The target, the toxin HicA from Dehalococcoides: MSIEKLINQIKANPNKVTEADCDKLLIASGYELRRSAGSHKVYHKANSMPITIISPKSSKYVRPEYVERMTKMLKLGE

The starting binder, a nanobody numbered sequentially along its chain: QVQLQESGGGLVQAGGSLRLSCAASGSISSIEMAGWYRQAPGKQRELVAVIEGDWTWYADSVKGRFTISRDNAKNTVYLQMDSLRPEDTAVYYCNAEFPSERGTQYWGQGTQVTVSS

Predicted structure:
Amino acid sequence: MSIEKLINQIKANPNKVTEADCDKLLIASGYELRRSAGSHKVYHKANSMPITIISPKSSKYVRPEYVERMTKMLKLGE
Amino acid sequence: QVQLQESGGGLVQAGGSLRLSCAASGSISSIEMAGWYRQAPGKQRELVAVIEGDWTWYADSVKGRFTISRDNAKNTVYLQMDSLRPEDTAVYYCNAEFPSERGTQYWGQGTQVTVSS
Repeated sequence: MSIEKLINQIKANPNKVTEADCDKLLIASGYELRRSAGSHKVYHKANSMPITIISPKSSKYVRPEYVERMTKMLKLGE
Repeated sequence: QVQLQESGGGLVQAGGSLRLSCAASGSISSIEMAGWYRQAPGKQRELVAVIEGDWTWYADSVKGRFTISRDNAKNTVYLQMDSLRPEDTAVYYCNAEFPSERGTQYWGQGTQVTVSS
């Protein structure tokens, strides 16, 4: 799946975004995974604020407020 | 209305230390994430330190010399700057995010740090 298609899917439904979706987009955007502790994964790129991805252990989906923050930080939605 | 106020800047000799503070005021909860940026004359603003929960990050140019920390009870973030060098001379700005408005960054007005040789 292309990054453009992935971006469109994430913007269309932030409630059904997996950690793998976020990882792919963040790596394509120049971020690296710098910390993984339980449900928390912190991605970082020099000169940028970090992007944290959180998903509950009982869910395959990232909490949508963190998807929305990721989208905002990457300037994908406006 | 949220406001961030930096303090603690000033003039210091090379090798010296300063502690910057960034106090948040307004009708909000604790700072969720914070960073310190600096901008020297004629240069781009650069991020030098970040704190979120127990995770911290430092730019290579300051690693080992600067320490970011926070005091949630005071809603304040600190930057301890040790072993200062003339190239650390810049206006330092704090930046913070709050849980109610993730992704919205608030900025202070800046505090000048001048390191003389």

The site on HicA spans strands (R34, R35, V42, H44, T52), a loop (A46 to P50) and helical residues (E65, Y66, R69, K72). The binder's M33, Y37, L47 and V50 gather around the target's M49. Its CDR2 reaches the strands, while CDR3 faces the helical side.

All structures here are predictions, and every binding outcome is computed from the modelled interface rather than measured. Each variant is compared with the parent sequence, the best design up to that point.

## Variant 1: E52T

The binder's E52, in CDR2, forms a hydrogen bond with the target's T52. Changing it to threonine gives a predicted gain, and E52T is carried forward.

The threonine only grazes the target's P50 and T52. Elsewhere, the binder's W57 picks up target A46, and its Y37 leaves target M49. A short, neutral side chain may be easier to bury here than a carboxylate, even at the price of a hydrogen bond.

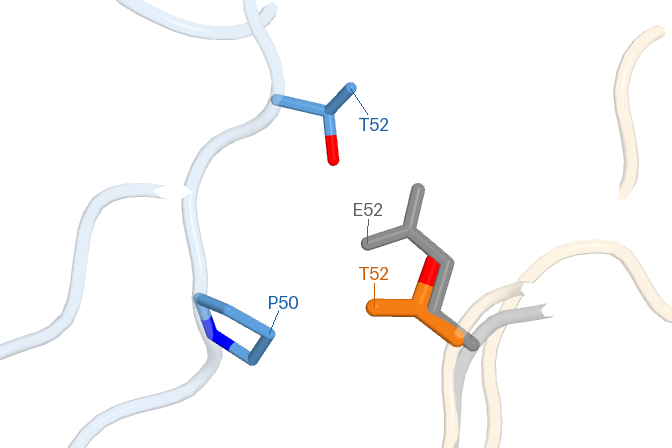
E52T beside target P50 and T52, with the old side chain in gray, the new one in orange and target residues in blue. Each close-up shows one of several predicted models, with close polar atoms joined by dashes; the text counts only contacts that most of the models share.

## Variant 2: A34Y and Q105V

The binder's A34 (CDR1) brushes target M49, and its Q105 (CDR3) brushes target M49 and M73. The pair of changes brings a large predicted loss.

No reliable binding pose emerges. Position 34 usually points into a nanobody's core, where tyrosine might not fit, but either change could be responsible.

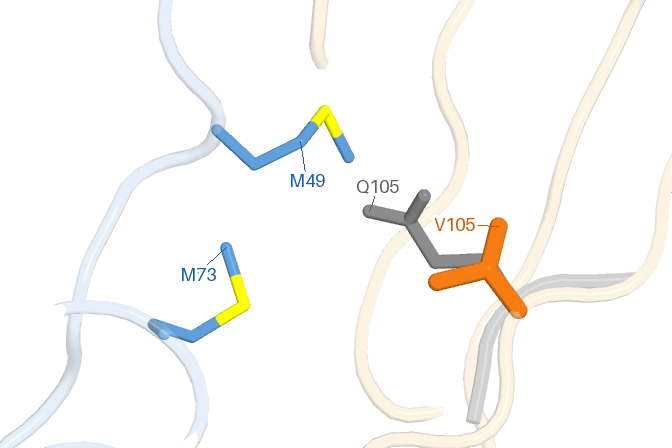
Q105V near target M49 and M73, overlaid on the parent's pose.

## Variant 3: R102V and G103D

In the binder's CDR3, R102 lies against target E65, Y66 and R69 and hydrogen-bonds to Y66. The backbone of G103 hydrogen-bonds to target K72. With both replaced, predicted affinity is much lower.

The variant cannot be placed with confidence. Valine may be too short to cover the helical surface, or the loop may need glycine's flexibility.

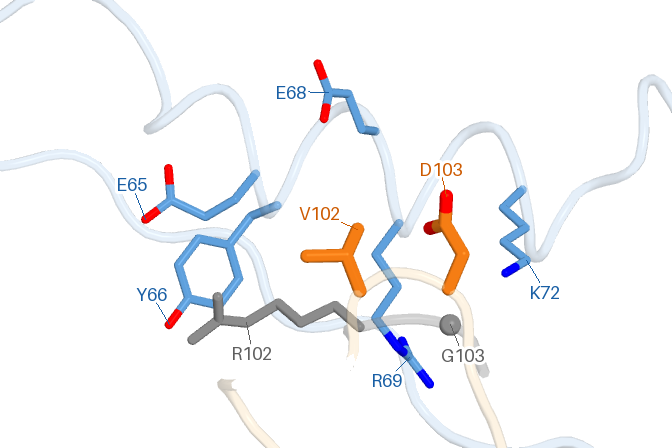
R102V and G103D with target E65, Y66, R69 and K72, overlaid on the parent's pose.

## Variant 4: G35A and E97R

The binder's G35 (CDR1) sits at the edge of target M49, and its E97 (CDR3) forms a salt bridge with target R69. Together the changes cause a steep predicted loss.

The pose becomes uncertain. Charge reversal is a plausible cause, since it sets one arginine against another, though the added methyl group at 35 may also matter.

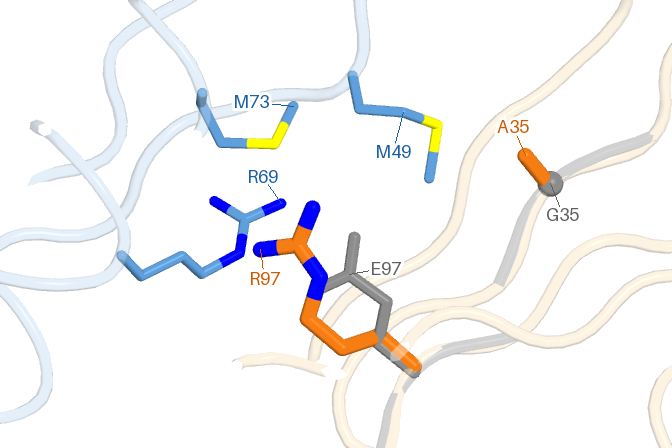
G35A and E97R with target M49, R69 and M73, overlaid on the parent's pose.

## Variant 5: V50L

The binder's V50, in CDR2, rests on the target's M49 and P50. Leucine sends predicted affinity far lower.

No dependable complex is modelled. Both side chains are hydrophobic, so the likely problem is shape: leucine reaches farther into what seems to be a tight space.

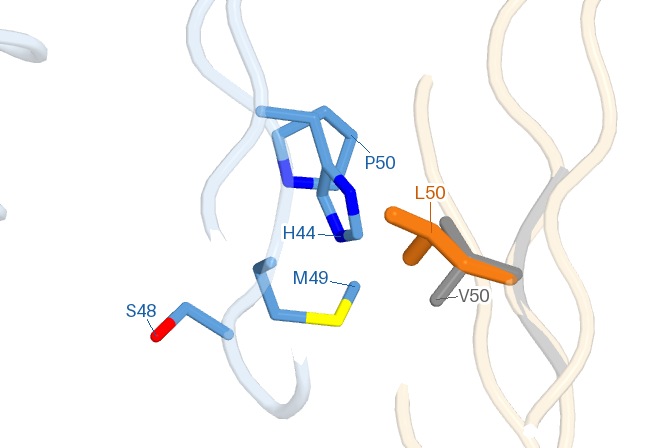
V50L near target H44, S48, M49 and P50, overlaid on the parent's pose.

## Variant 6: V50W and E97D

These changes replace the binder valine on target M49 and P50 and shorten the glutamate paired with target R69. A large predicted loss follows.

The binding mode is unresolved. If leucine crowds position 50, tryptophan should crowd it more. Aspartate keeps the charge with less reach, but its separate effect is unknown.

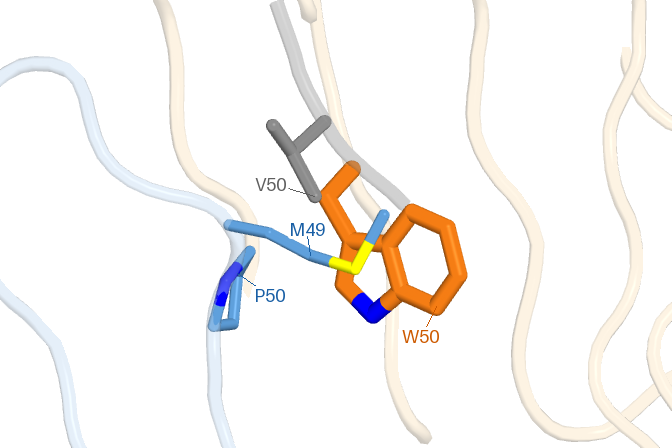
V50W beside target M49 and P50.

## Variant 7: E32H and G35D

Both binder positions are in CDR1, where E32 lightly touches target Y66 and G35 lightly touches target M49. Predicted affinity is much lower for this pair.

There is no trustworthy pose to inspect. Aspartate could bury a charge beside the hydrophobic methionine, although the histidine may contribute too.

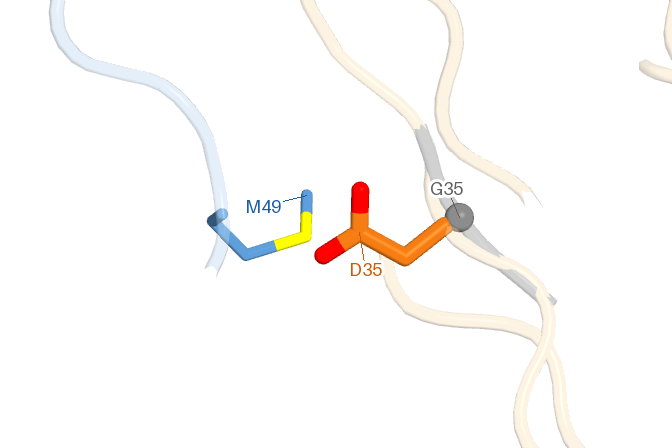
G35D near target M49, overlaid on the parent's pose.

## Variant 8: A34W

The binder's A34, in marginal contact with target M49, now changes alone. Tryptophan produces a large predicted loss.

The model finds no convincing placement, and so faint a contact does not explain why. A bulky ring may disturb the nanobody's own packing, which would also fit the tyrosine in variant 2.

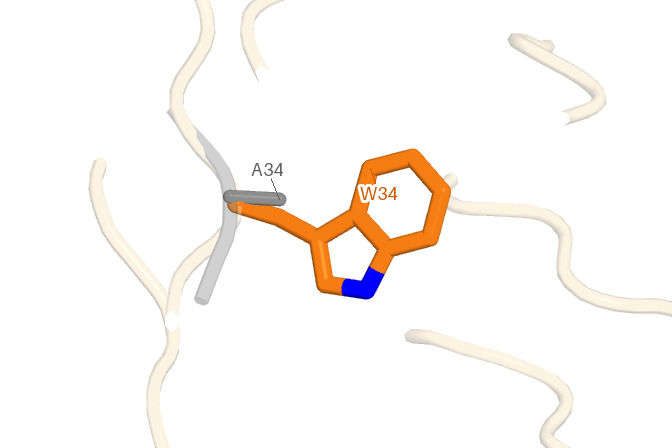
A34W overlaid on the parent's pose, with no target residue close enough to be drawn.

## Variant 9: W57N

The binder's W57, in CDR2, lies against target H44 and A46. With asparagine in its place, predicted affinity is far lower.

The complex loses its well-defined pose. Tryptophan's broad face probably provides coverage of the histidine and nearby loop that a small polar amide cannot.

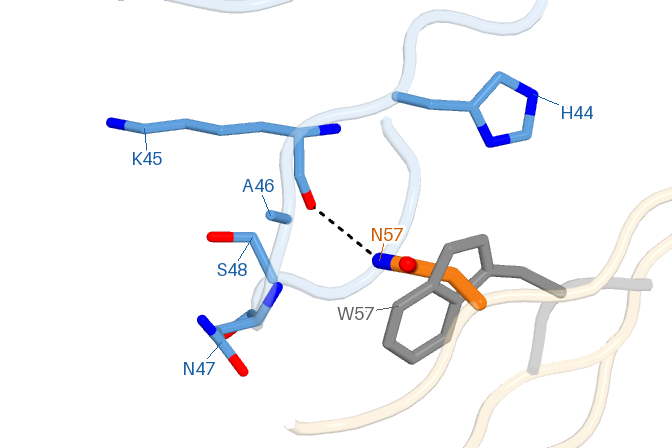
W57N with target H44, K45, A46, N47 and S48.

## Variant 10: V50L and G103K

The binder's V50 contacts target M49 and P50, while its G103 backbone bonds to target K72. Changing both results in a large predicted loss.

The placement is unreliable. Lysine might repel the target's K72, but V50L already does this much harm alone, so we learn little about position 103.

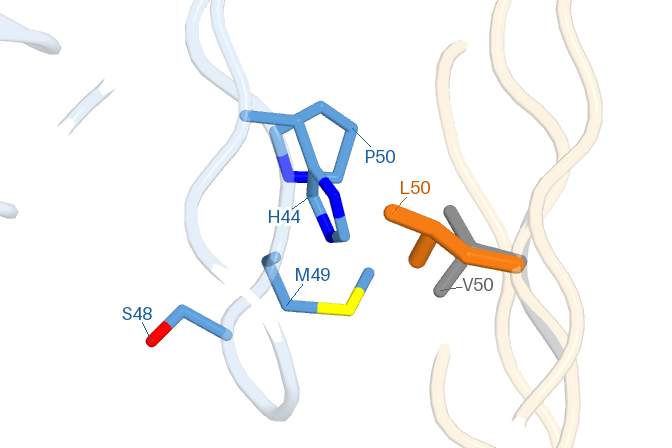
V50L near target M49 and P50, overlaid on the parent's pose.

## Variant 11: M33S and G103Y

The binder's M33, in CDR1, touches target M49, P50 and R69. It changes along with G103, the backbone partner of target K72. Predicted affinity ends up much lower.

No clear pose survives. Serine gives up hydrophobic surface, and tyrosine may restrict the CDR3 backbone. Either could account for the result.

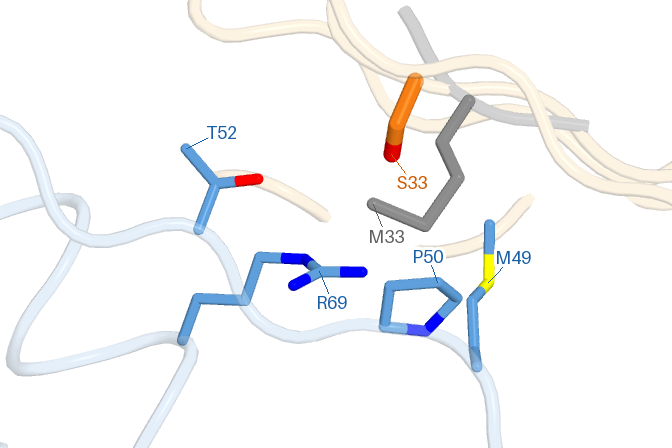
M33S with target M49, P50, T52 and R69.

## Variant 12: W57D and G103S

This variant replaces the binder tryptophan on target H44 and A46, together with the glycine bonded to target K72. The outcome is a heavy predicted loss.

The docking is uncertain. Variant 9 suggests that losing the aromatic ring could suffice, leaving open whether position 103 tolerates serine.

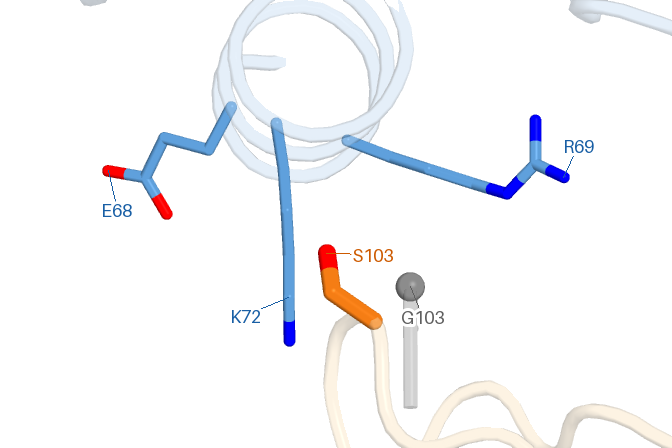
G103S near target E68, R69 and K72, overlaid on the parent's pose.

## Variant 13: V50K and R102W

The binder's V50 sits on target M49 and P50, and its R102 spans target E65, Y66 and R69. With lysine and tryptophan, predicted affinity is far lower.

No credible pose is found. Lysine brings length and charge to a position that seems tight and nonpolar, so the tryptophan need not be the cause.

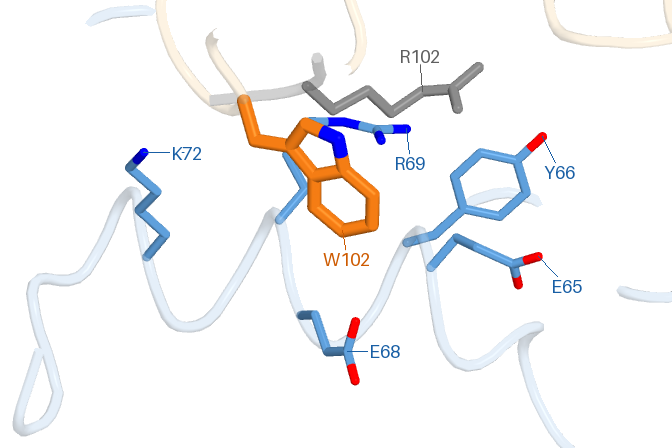
R102W with target E65, Y66, R69 and K72.

## Variant 14: M33R

The binder's M33, against target M49, P50 and R69, becomes arginine. This single change yields a large predicted loss.

The model cannot settle on a pose. Arginine probably suits neither the nonpolar M49 and P50 nor the positively charged R69.

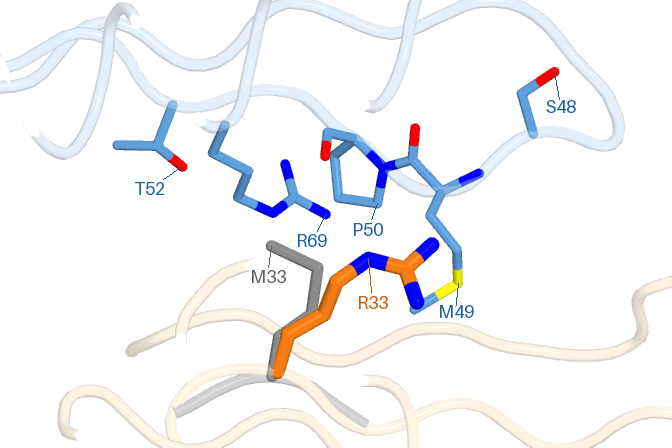
M33R near target M49, P50, T52 and R69, overlaid on the parent's pose.

## Variant 15: W55F and R102L

The binder's W55, in CDR2, contacts target R34, R35, V42, H44 and P50. Its R102 lies along target E65, Y66 and R69, hydrogen-bonding to Y66. Predicted affinity is higher, and both changes join the parent sequence.

F55 keeps the tryptophan's partners except R35. L102 covers the same helical residues without the hydrogen bond, and the binder's T52 now rests on target P50. The smaller ring may fit better, and leucine may relieve repulsion from target R69, but neither change is tested alone.

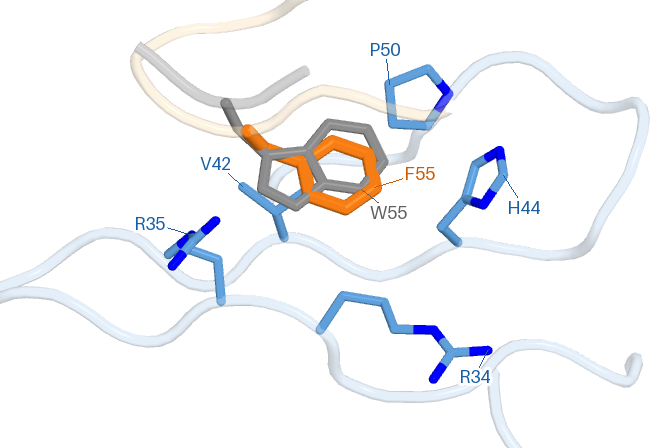
W55F with target R34, R35, V42, H44 and P50.

## Variant 16: M33V and V50P

The binder's M33 and V50 both contact the target's M49 and P50, and M33 also reaches R69. The two changes deliver a large predicted gain and are carried forward.

V33 keeps only its contact with target P50, while the new proline retains both of valine's partners. The binder's E32 now lies against target Y66 and hydrogen-bonds to it, and its Y37 returns to target M49. Compact side chains may let the surfaces settle closer together, though the credit belongs to the pair.

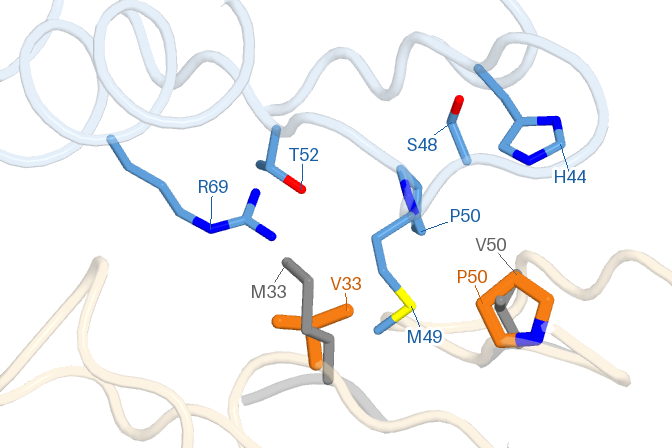
M33V and V50P with target H44, S48, M49, P50, T52 and R69.

## Variant 17: V33W

The binder's V33 rests on target P50. Tryptophan here leaves predicted affinity much lower.

W33 contacts target P50, T52, Y66 and R69, with hydrogen bonds to T52 and the P50 backbone. However, the binder's E32 loses target Y66, and its L102 loses target R69. The ring seems to make its own contacts by displacing its neighbours, so a better-connected residue can still mean a poorer interface.

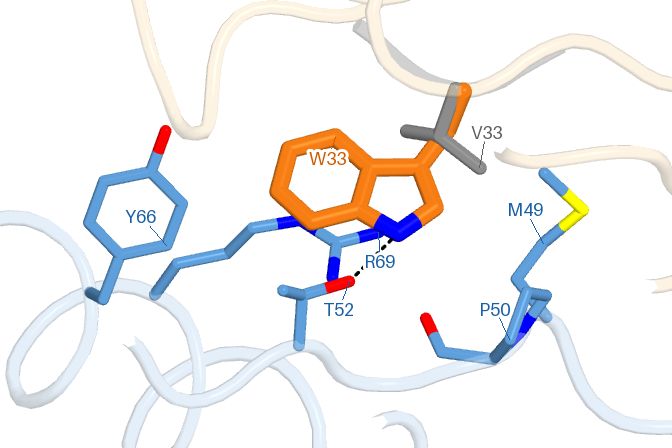
V33W with target M49, P50, T52, Y66 and R69.

## Variant 18: G35R and F55Y

The binder's G35 skims target M49. In the current parent sequence, its F55 touches target R34, R35, V42, H44 and P50. These changes give a large predicted loss.

The pose is no longer reliable. Arginine may lack room at binder position 35, consistent with the earlier variants that replace this glycine, but tyrosine's hydroxyl cannot be ruled out.

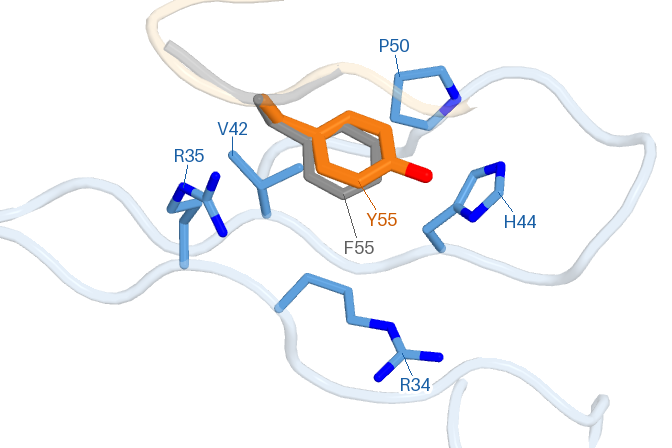
F55Y with target R34, R35, V42, H44 and P50, overlaid on the parent's pose.

## What HicA asks of a binder

The best design is variant 16, which carries M33V, V50P, E52T, W55F and R102L: QVQLQESGGGLVQAGGSLRLSCAASGSISSIEVAGWYRQAPGKQRELVAPITGDFTWYADSVKGRFTISRDNAKNTVYLQMDSLRPEDTAVYYCNAEFPSELGTQYWGQGTQVTVSS

Its interface is modelled with confidence, and its predicted affinity is much higher than the starting binder's.

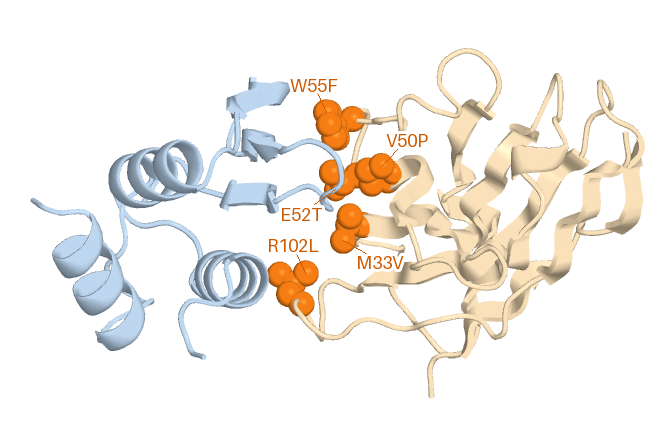
The final complex, with the target in pale blue, the binder in pale orange and side chains that differ from the start as orange spheres.

Around the target's M49 and P50, the predictions favor compact, uncharged binder residues: V33, P50 and T52, flanked by framework Y37 and L47. Along the strands and adjoining loop they favor aromatic faces, with binder F55 over target R34, R35, V42, H44 and P50, and binder W57 over target H44, A46 and N47.

Binder acids supply the polar links: D54 pairs with target R35, E97 pairs with target R69, and E32 hydrogen-bonds to target Y66. The binder's hydrophobic L102 covers target E65, Y66 and R69.

The predictions argue against arginine or tryptophan at binder position 33, bulk at 34, side chains longer than valine at 50, and small polar residues at 57. Keeping G35, E97 and G103 is prudent, though the evidence for each comes only from paired changes.